# A minibinder for a helix-turn-helix regulator

The target is a helix-turn-helix transcriptional regulator from Eubacteriales, and the binder is a 72-residue helical protein.

Target sequence: MFYDIYKTLCEQRGVSLSRAAADIGLSNATVTKWKKTGAAPGGDTLTKVANYFGVSVDLLLGVEPPAAEQMGMDDFTFALYKEAQTLSQENKQKLLEMARFFRQQQEKENQ

Starting binder sequence: SFARVVRLIARFLLGLARRAFREAGSDRRARRRVYRNKRPVLEFMISYLEEFDDPRSQALAAEIRAFLRRHA

Predicted complex (target, then binder):
């Protein structure tokens, strides 16, 4: 459902559903309608939402993203956030350890 | 699943490595620097991928190994 994708993007960005709606220029009633009906917005509104979050329209519609070599940073961040939400605490810790390793490697690159 | 998270990260990092080699072009010094910088991270991801039993994770690990061999 479009509402679930919208809600996830808001959570990822750290904004409320109502704050994002205001920033985009949409009413809270519009967001409530998405939740109740499961419908996606029309093309103009869809483009505004995509631009606000910096993601593709295809991602907003739940269409499979492009090939991996064409994945942008924002599409990657969204996909990672979605998948990481269901991880156990143990696996979240493993993910944090991976991030620490990446930071260490980045520091070595600067030397 | 954790395997899916690891595959997502590894695929993204492989993409970044591919772009870095394209940007380095024929500059041998730049290519060597890219390889040195990208090898540890990609090998780290291989180690995670090979611990999963699923065919997609094993195939991605093999793809990354072939990529590193090609640019060594």
């Amino acid at each position: 459902m479009f509402y679930d994708i919208y809600k996830t993007l808001c959570e990822q960005r750290g904004v409320s559903l109502s704050r994002a709606a205001a920033d985009i220029g949409l009413s809270n009633a519009t967001v409530t309608k998405w939740k109740k009906t499961g419908a996606a917005p029309g093309g103009d509104t869809l483009t505004k939402v995509a631009n606000y979050f910096g993601v593709s329209v295809d991602l907003l519609l739940g269409v499979e993203p492009p090939a991996a070599e064409q994945m942008g940073m924002d599409d990657f961040t969204f996909a990672l956030y979605k998948e990481a939400q269901t991880l156990s605490q143990e696996n979240k810790q493993k993910l944090l350890e991976m991030a620490r390793f990446f930071r260490q490697q980045q520091e070595k690159e600067n030397q | 699943s954790f395997a899916r998270v690891v595959r997502l990260i590894a695929r993204f990092l492989l993409g970044l490595a591919r772009r870095a080699f394209r940007e380095a072009g024929s500059d041998r010094r730049a290519r060597r620097r890219v390889y040195r910088n990208k090898r540890p991270v990609l090998e780290f991801m291989i180690s995670y991928l090979e611990e999963f039993d699923d065919p997609r994770s094993q195939a991605l690990a093999a793809e990354i190994r072939a990529f590193l061999r090609r640019h060594a």

The site spans target residues A68 to E109. Hydrophobic side chains such as F76, L80, L87, M98 and F102 lie between the acidic E69, E83 and E109. The binder's first helix covers much of this surface, while its second meets the stretch from M98 onward.

Every structure and outcome here is computed, and none has been measured. Each round mutates the incumbent, the best design so far, and is compared with it.

## The first helix and the target's far end

Round 1 changes the binder's F to L at position 2, R to I at 11 and R to H at 19. F2 rests on target L87, N91 and K94, R11 lies against A68, and R19 grazes E69 and M71. The result is a poorer predicted binder. L2 no longer reaches K94, I11 only brushes A67, and H19 has no steady partner, so shorter side chains may cost reach.

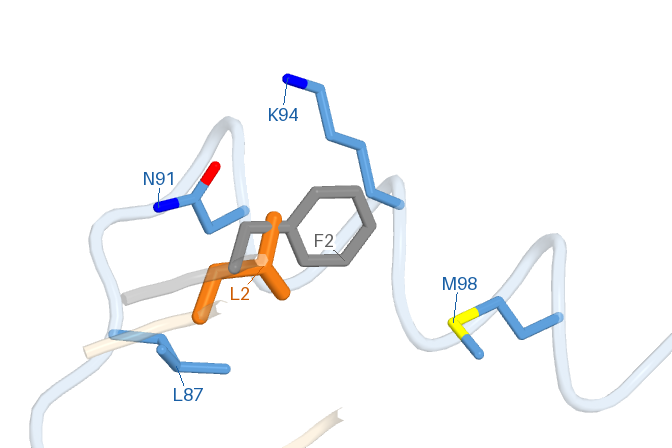
F to L at position 2 near target L87, N91 and K94, with the old side chain gray, the new one orange and target residues blue. The close-ups each come from a single predicted structure, whose polar contacts are dashed; the text counts only contacts that most of the models share.

Round 2 brings I to L at position 9 and P to E at 40. I9 sits against target F76, L80 and F102, while P40 skims F101 and Q105. The pair is expected to hurt. E40 gains a hydrogen bond to Q105 and a salt bridge to K108, but L9 loses L80. Exposed polar contacts may be poor payment for hydrophobic fit.

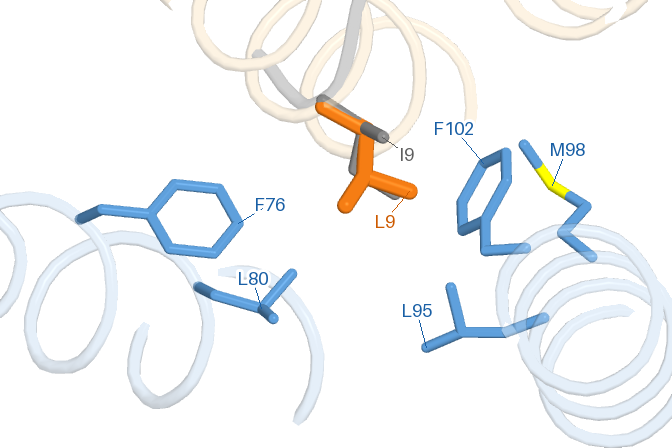
I to L at position 9, by target F76, L80 and F102.

Round 3 swaps N to F at position 37, which touches target E109, and D to P at 53, a loop residue with no steady target contact. This is predicted to boost binding, and both mutations join the incumbent. F37 still meets E109 and P53 stays off the target, so the contacts explain little. A broader face against E109 or a stiffer loop could contribute.

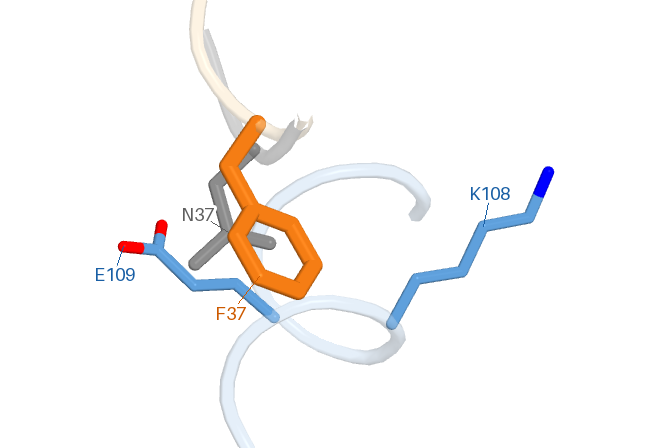
N to F at position 37, beside target K108 and E109.

## The surface from F76 to L95

Round 4 makes V to N at position 5 and L to I at 8. V5 contacts target E83, L87 and L95, and L8 nestles among M71, F76, A79 and L80. Predicted binding falls sharply, and the binder cannot be placed with confidence. A polar amide among leucines is plausibly costly, as is branching near the backbone at position 8.

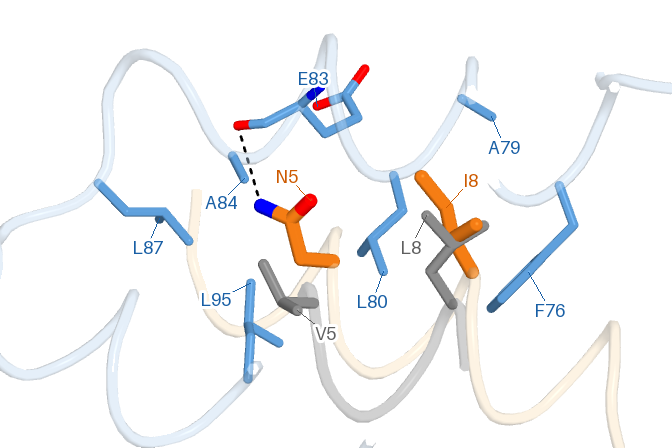
V to N at position 5 and L to I at 8, near target F76, L80 and L87.

In round 5 the mutations are R to K at position 4, R to G at 11 and F to A at 12. R4 forms a salt bridge with target E83, R11 touches A68, and F12 covers M71, M73 and F76. Together they are predicted to diminish binding. K4 keeps the bridge, but G11 loses contact and A12 retains only F76, which points to lost side-chain bulk.

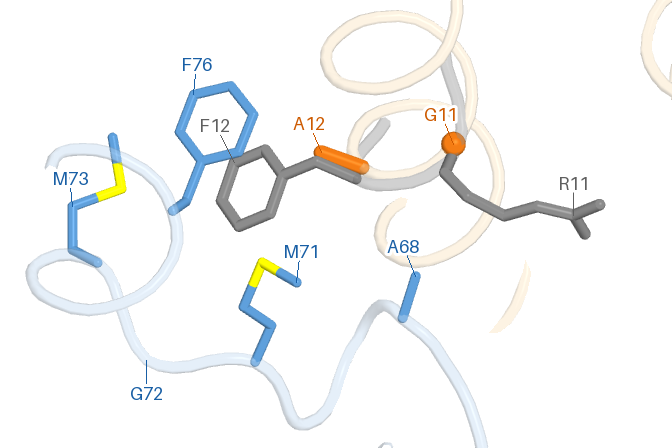
F to A at position 12 and R to G at 11, by target A68, M71, M73 and F76.

Round 6 takes L to E at position 8 and I to G at 9. Both old residues press on target F76 and L80, with L8 also reaching M71 and A79, and I9 reaching F102. The change is expected to hurt badly, and no reliable arrangement of the complex emerges. It probably puts a charge in greasy surroundings and opens a cavity next door.

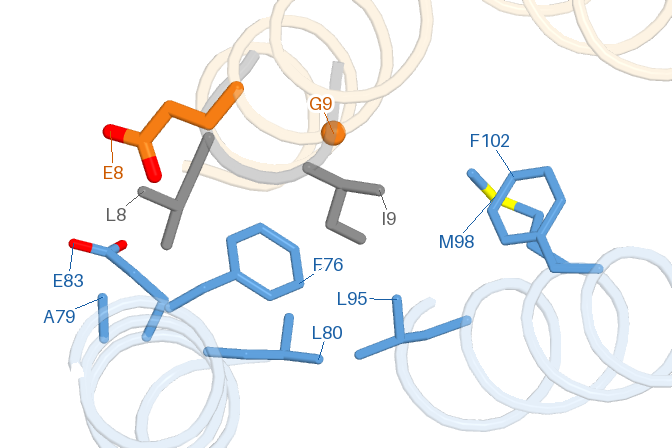
L to E at position 8 and I to G at 9, facing target F76, L80 and F102.

Round 7 combines F to N at position 2, R to K at 4 and P to N at 40. F2 lies on target L87, N91 and K94, R4 pairs with E83, and P40 grazes F101 and Q105. This is a far poorer predicted binder, with its placement uncertain. Since K4 held its salt bridge in round 5, losing the ring at position 2 is a likelier cause, though N40 may contribute.

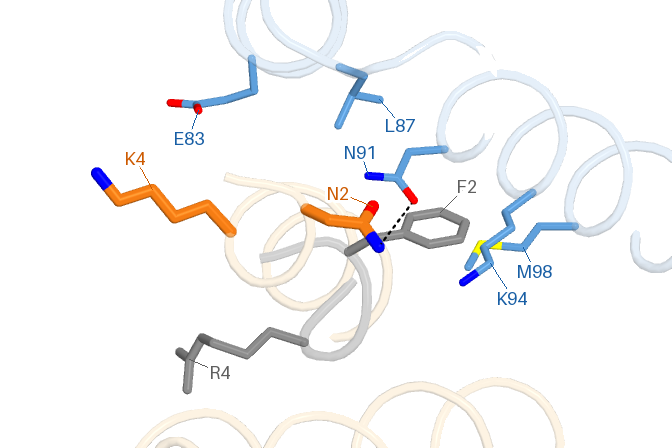
F to N at position 2 and R to K at 4, near target E83, L87 and K94.

## The second helix against M98 to E109

Round 8 adds hydroxyls, with F to Y at positions 37 and 44. F37 touches target E109, and F44 lies across M98, F101 and F102. Predicted binding is essentially unchanged, and the incumbent stays. Each tyrosine keeps the same partners, suggesting that the rings do the work and the hydroxyls find room.

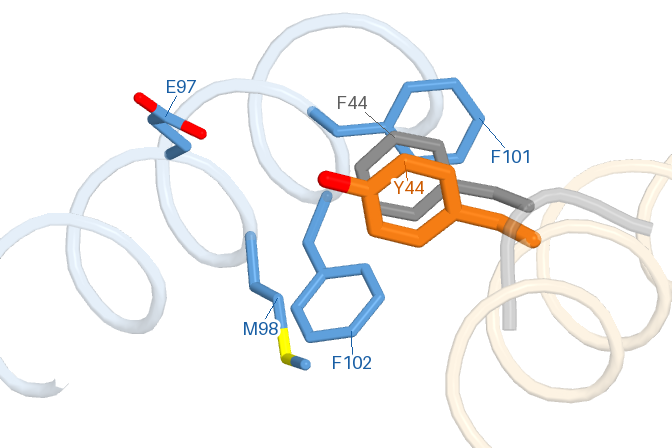
F to Y at position 44, beside target M98, F101 and F102.

Round 9 introduces V to I at position 5, R to L at 22 and F to L at 44. V5 meets target E83, L87 and L95, R22 makes a salt bridge with E69, and F44 covers M98, F101 and F102. The set is expected to hurt. I5 loses L95, L22 leaves the target, and L44 loses F102. Leucine may be too small to stand in for the ring, although the three effects cannot be separated.

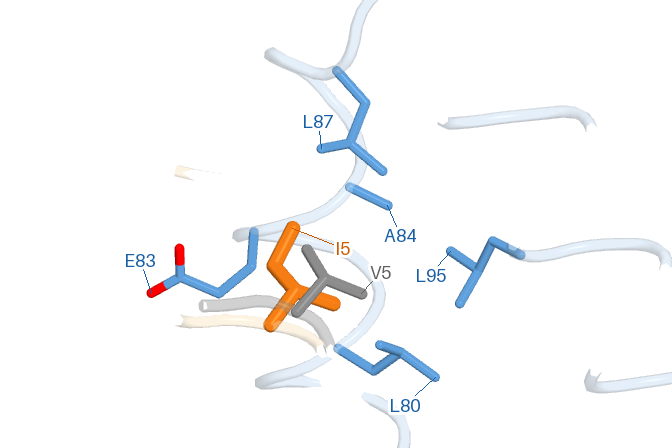
V to I at position 5, near target E83, L87 and L95.

Round 10 pairs R to I at position 11, which touches target A68, with F to W at 37, which touches E109. The design is a poorer predicted binder. I11 keeps A68 and W37 adds K108, so the contacts do not account for the decline. Losing arginine's charge near the acidic E69 is one possibility.

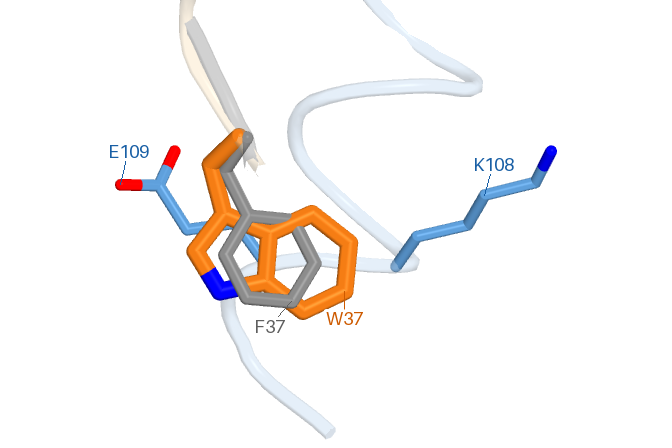
F to W at position 37, by target K108 and E109, with the old binder laid onto the new pose.

Round 11 changes R to E at position 22, F to Y at 44 and Y to W at 48. R22 pairs with target E69, F44 spans M98, F101 and F102, and Y48 rests on M98. The combination is expected to help, and all three carry forward. E22 gives up the salt bridge, Y44 keeps its partners, and W48 reaches K94 as well as M98. With Y44 part of a neutral pair in round 8, the larger ring at 48 is a plausible source of the gain.

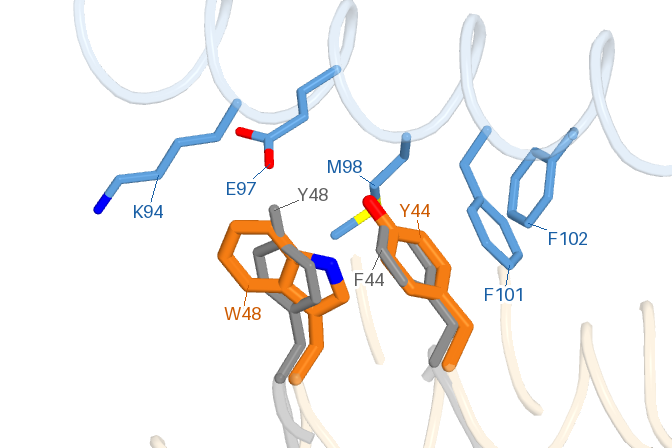
F to Y at position 44 and Y to W at 48, against target K94, M98, F101 and F102.

Round 12 makes Y to F at position 44 and W to E at 48. Y44 lies on target M98, F101 and F102, and W48 on K94 and M98. This is predicted to diminish binding greatly. F44 holds the same contacts, whereas E48 scarcely reaches M98. The likely cause is trading a broad ring for a charge beside methionine.

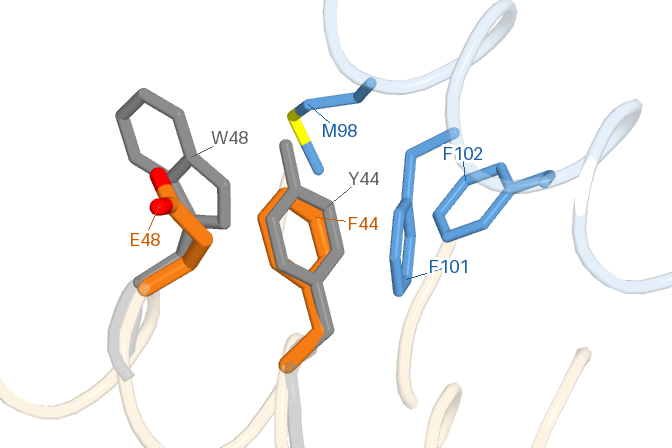
Y to F at position 44 and W to E at 48, near target M98, F101 and F102, with the old binder overlaid on the new pose.

## The E69 edge and the hydrophobic center

Round 13 brings L to V at position 14 and R to I at 18. L14 leans on target E69, and R18 forms a salt bridge with it. A poorer predicted binder results. V14 loses contact, I18 touches E69 without offering a charge, and the binder's R11 also loses a salt bridge it has formed there. This acidic edge appears to favor positive partners.

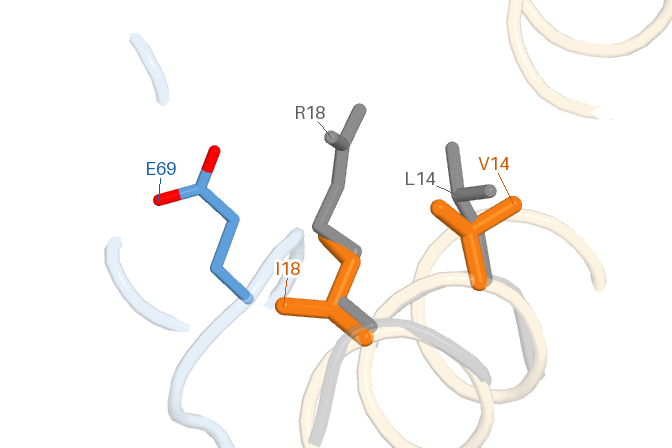
R to I at position 18 and L to V at 14, around target E69, with the old binder overlaid on the new pose.

Round 14 tries L to F at position 8 and Y to F at 44. L8 fits against target F76, A79 and L80, and Y44 against M98, F101 and F102. The mutations are expected to hurt. F44 keeps its partners and F8 adds A68 and M71, but the binder's R4 no longer lies against E83, nor L14 against E69. The bulkier ring may nudge the first helix out of position.

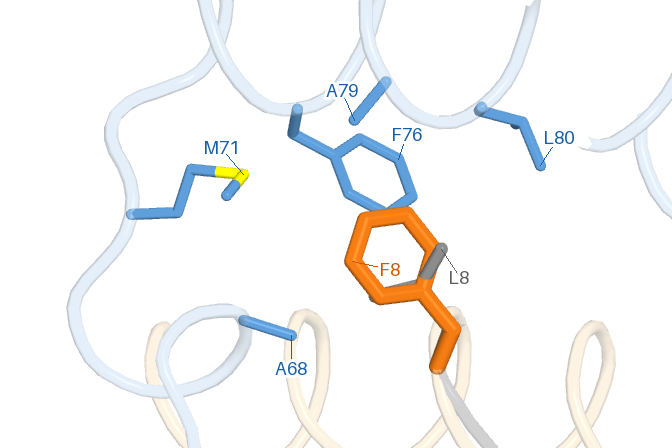
L to F at position 8, among target M71, F76, A79 and L80, with the old binder overlaid on the new pose.

Round 15 changes F to S at position 2, V to G at 6 and M to I at 45. F2 covers target L87, N91 and K94, V6 touches M98, and M45 touches F102. Predicted binding drops steeply. S2 only brushes L87 and N91, G6 contacts nothing steadily, and I45 leaves F102 and merely grazes M98. Much hydrophobic cover is gone, and glycine may also loosen the helix.

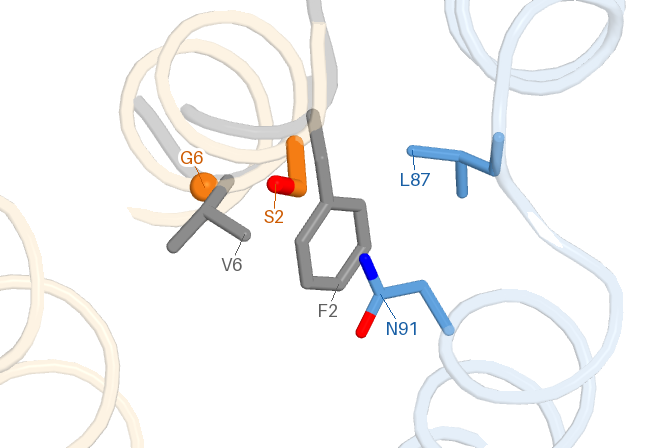
F to S at position 2 and V to G at 6, near target L87 and N91, with the old binder overlaid on the new pose.

Round 16 swaps R to K at position 18, the partner in a salt bridge with target E69, and E to A at 23, which has no steady target contact. This is a better predicted binder, and it becomes the incumbent. K18 keeps the bridge and also lies against E69, while the binder's R19 gains a hydrogen bond to the M71 backbone. A23 stays off the target, but may favor the helix or reduce repulsion from the acidic edge.

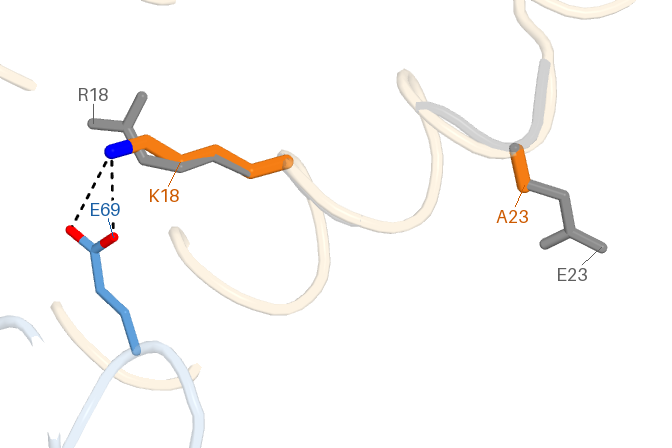
R to K at position 18 and E to A at 23, near target E69, with the old binder overlaid on the new pose.

Round 17 makes R to M at position 11 and L to A at 13. R11 lies along target A68 and E69, forming a salt bridge with the latter, and L13 touches F102. The pair is predicted to diminish binding. M11 just skims A68 and A13 loses the target, so both lost charge pairing and lost packing probably count.

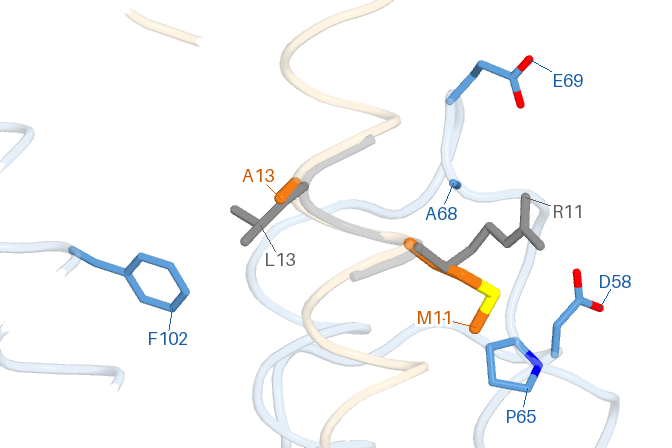
R to M at position 11 and L to A at 13, by target A68, E69 and F102.

Round 18 combines L to P at position 8, R to L at 11 and L to M at 13. L8 contacts target F76, A79 and L80, R11 meets A68 and pairs with E69, and L13 touches F102. These are expected to hurt. M13 keeps F102, but L11 touches E69 without a salt bridge and P8 only grazes A68 and F76. Proline may also distort the helix.

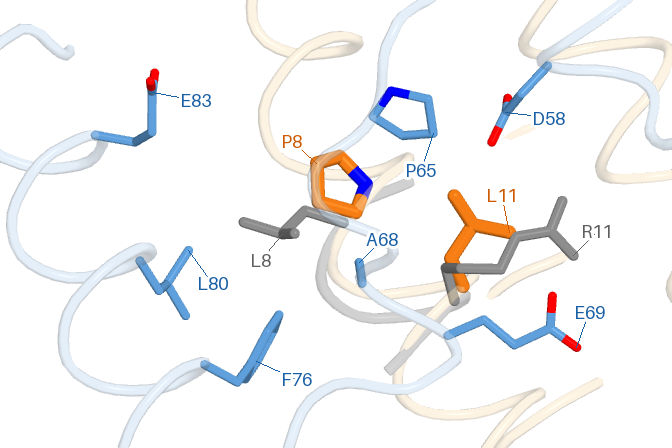
R to L at position 11 and L to P at 8, near target A68, E69, F76 and L80.

Round 19 takes Y to G at position 44 and M to Y at 45. Y44 spreads over target M98, F101 and F102, and M45 touches F102. The outcome is a much poorer predicted binder. G44 barely reaches F101, Y45 meets M98 instead of F102, and the binder's I9 loses F102 too. A ring at 45 apparently cannot replace the one at 44.

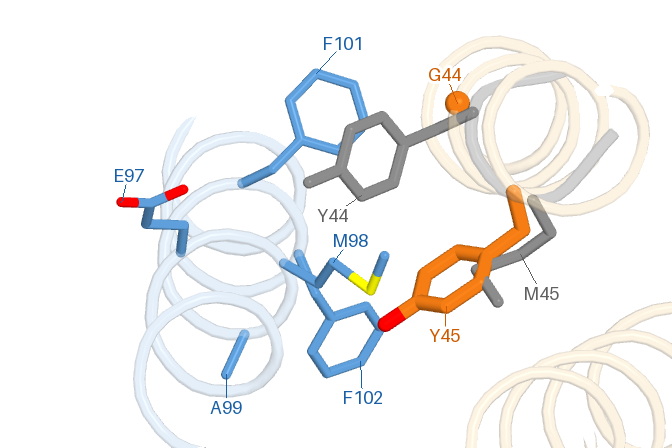
Y to G at position 44 and M to Y at 45, against target M98, F101 and F102.

## The whole interface

The best design is the incumbent from round 16, which carries the mutations of rounds 3, 11 and 16. It is a far better predicted binder than the start, and its interface is modelled with confidence.

Final binder sequence: SFARVVRLIARFLLGLAKRAFEAAGSDRRARRRVYRFKRPVLEYMISWLEEFPDPRSQALAAEIRAFLRRHA

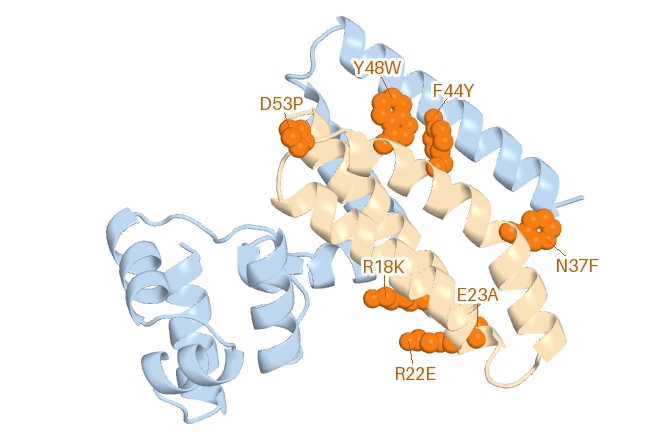
The final complex, with the target pale blue, the binder pale orange and side chains that differ from the start as orange spheres.

Because the mutations came in groups, preferences at single positions are inferences. On the first helix, the predictions favor closely fitted hydrophobic side chains: F2 on target L87, N91 and K94, V5 on L87 and L95, L8 and I9 on F76 and L80, F12 on M71, M73 and F76, and L13 on F102. On the second, they favor F or Y at 44 over target M98, F101 and F102, W at 48 over K94 and M98, M at 45 against F102, and F or Y at 37 beside E109.

At the acidic rim, the predictions favor positive side chains, with binder R4 at target E83 and binder R11 and K18 at E69. The salt bridge from position 22 appears dispensable.

They disfavor glycine, proline, polar or acidic residues at the hydrophobic positions, and uncharged replacements at 11 and 18. Even conservative swaps or extra bulk at 5, 8 and 9 appear only in poorer predicted binders, so this surface seems to want the matching shape as well as hydrophobicity.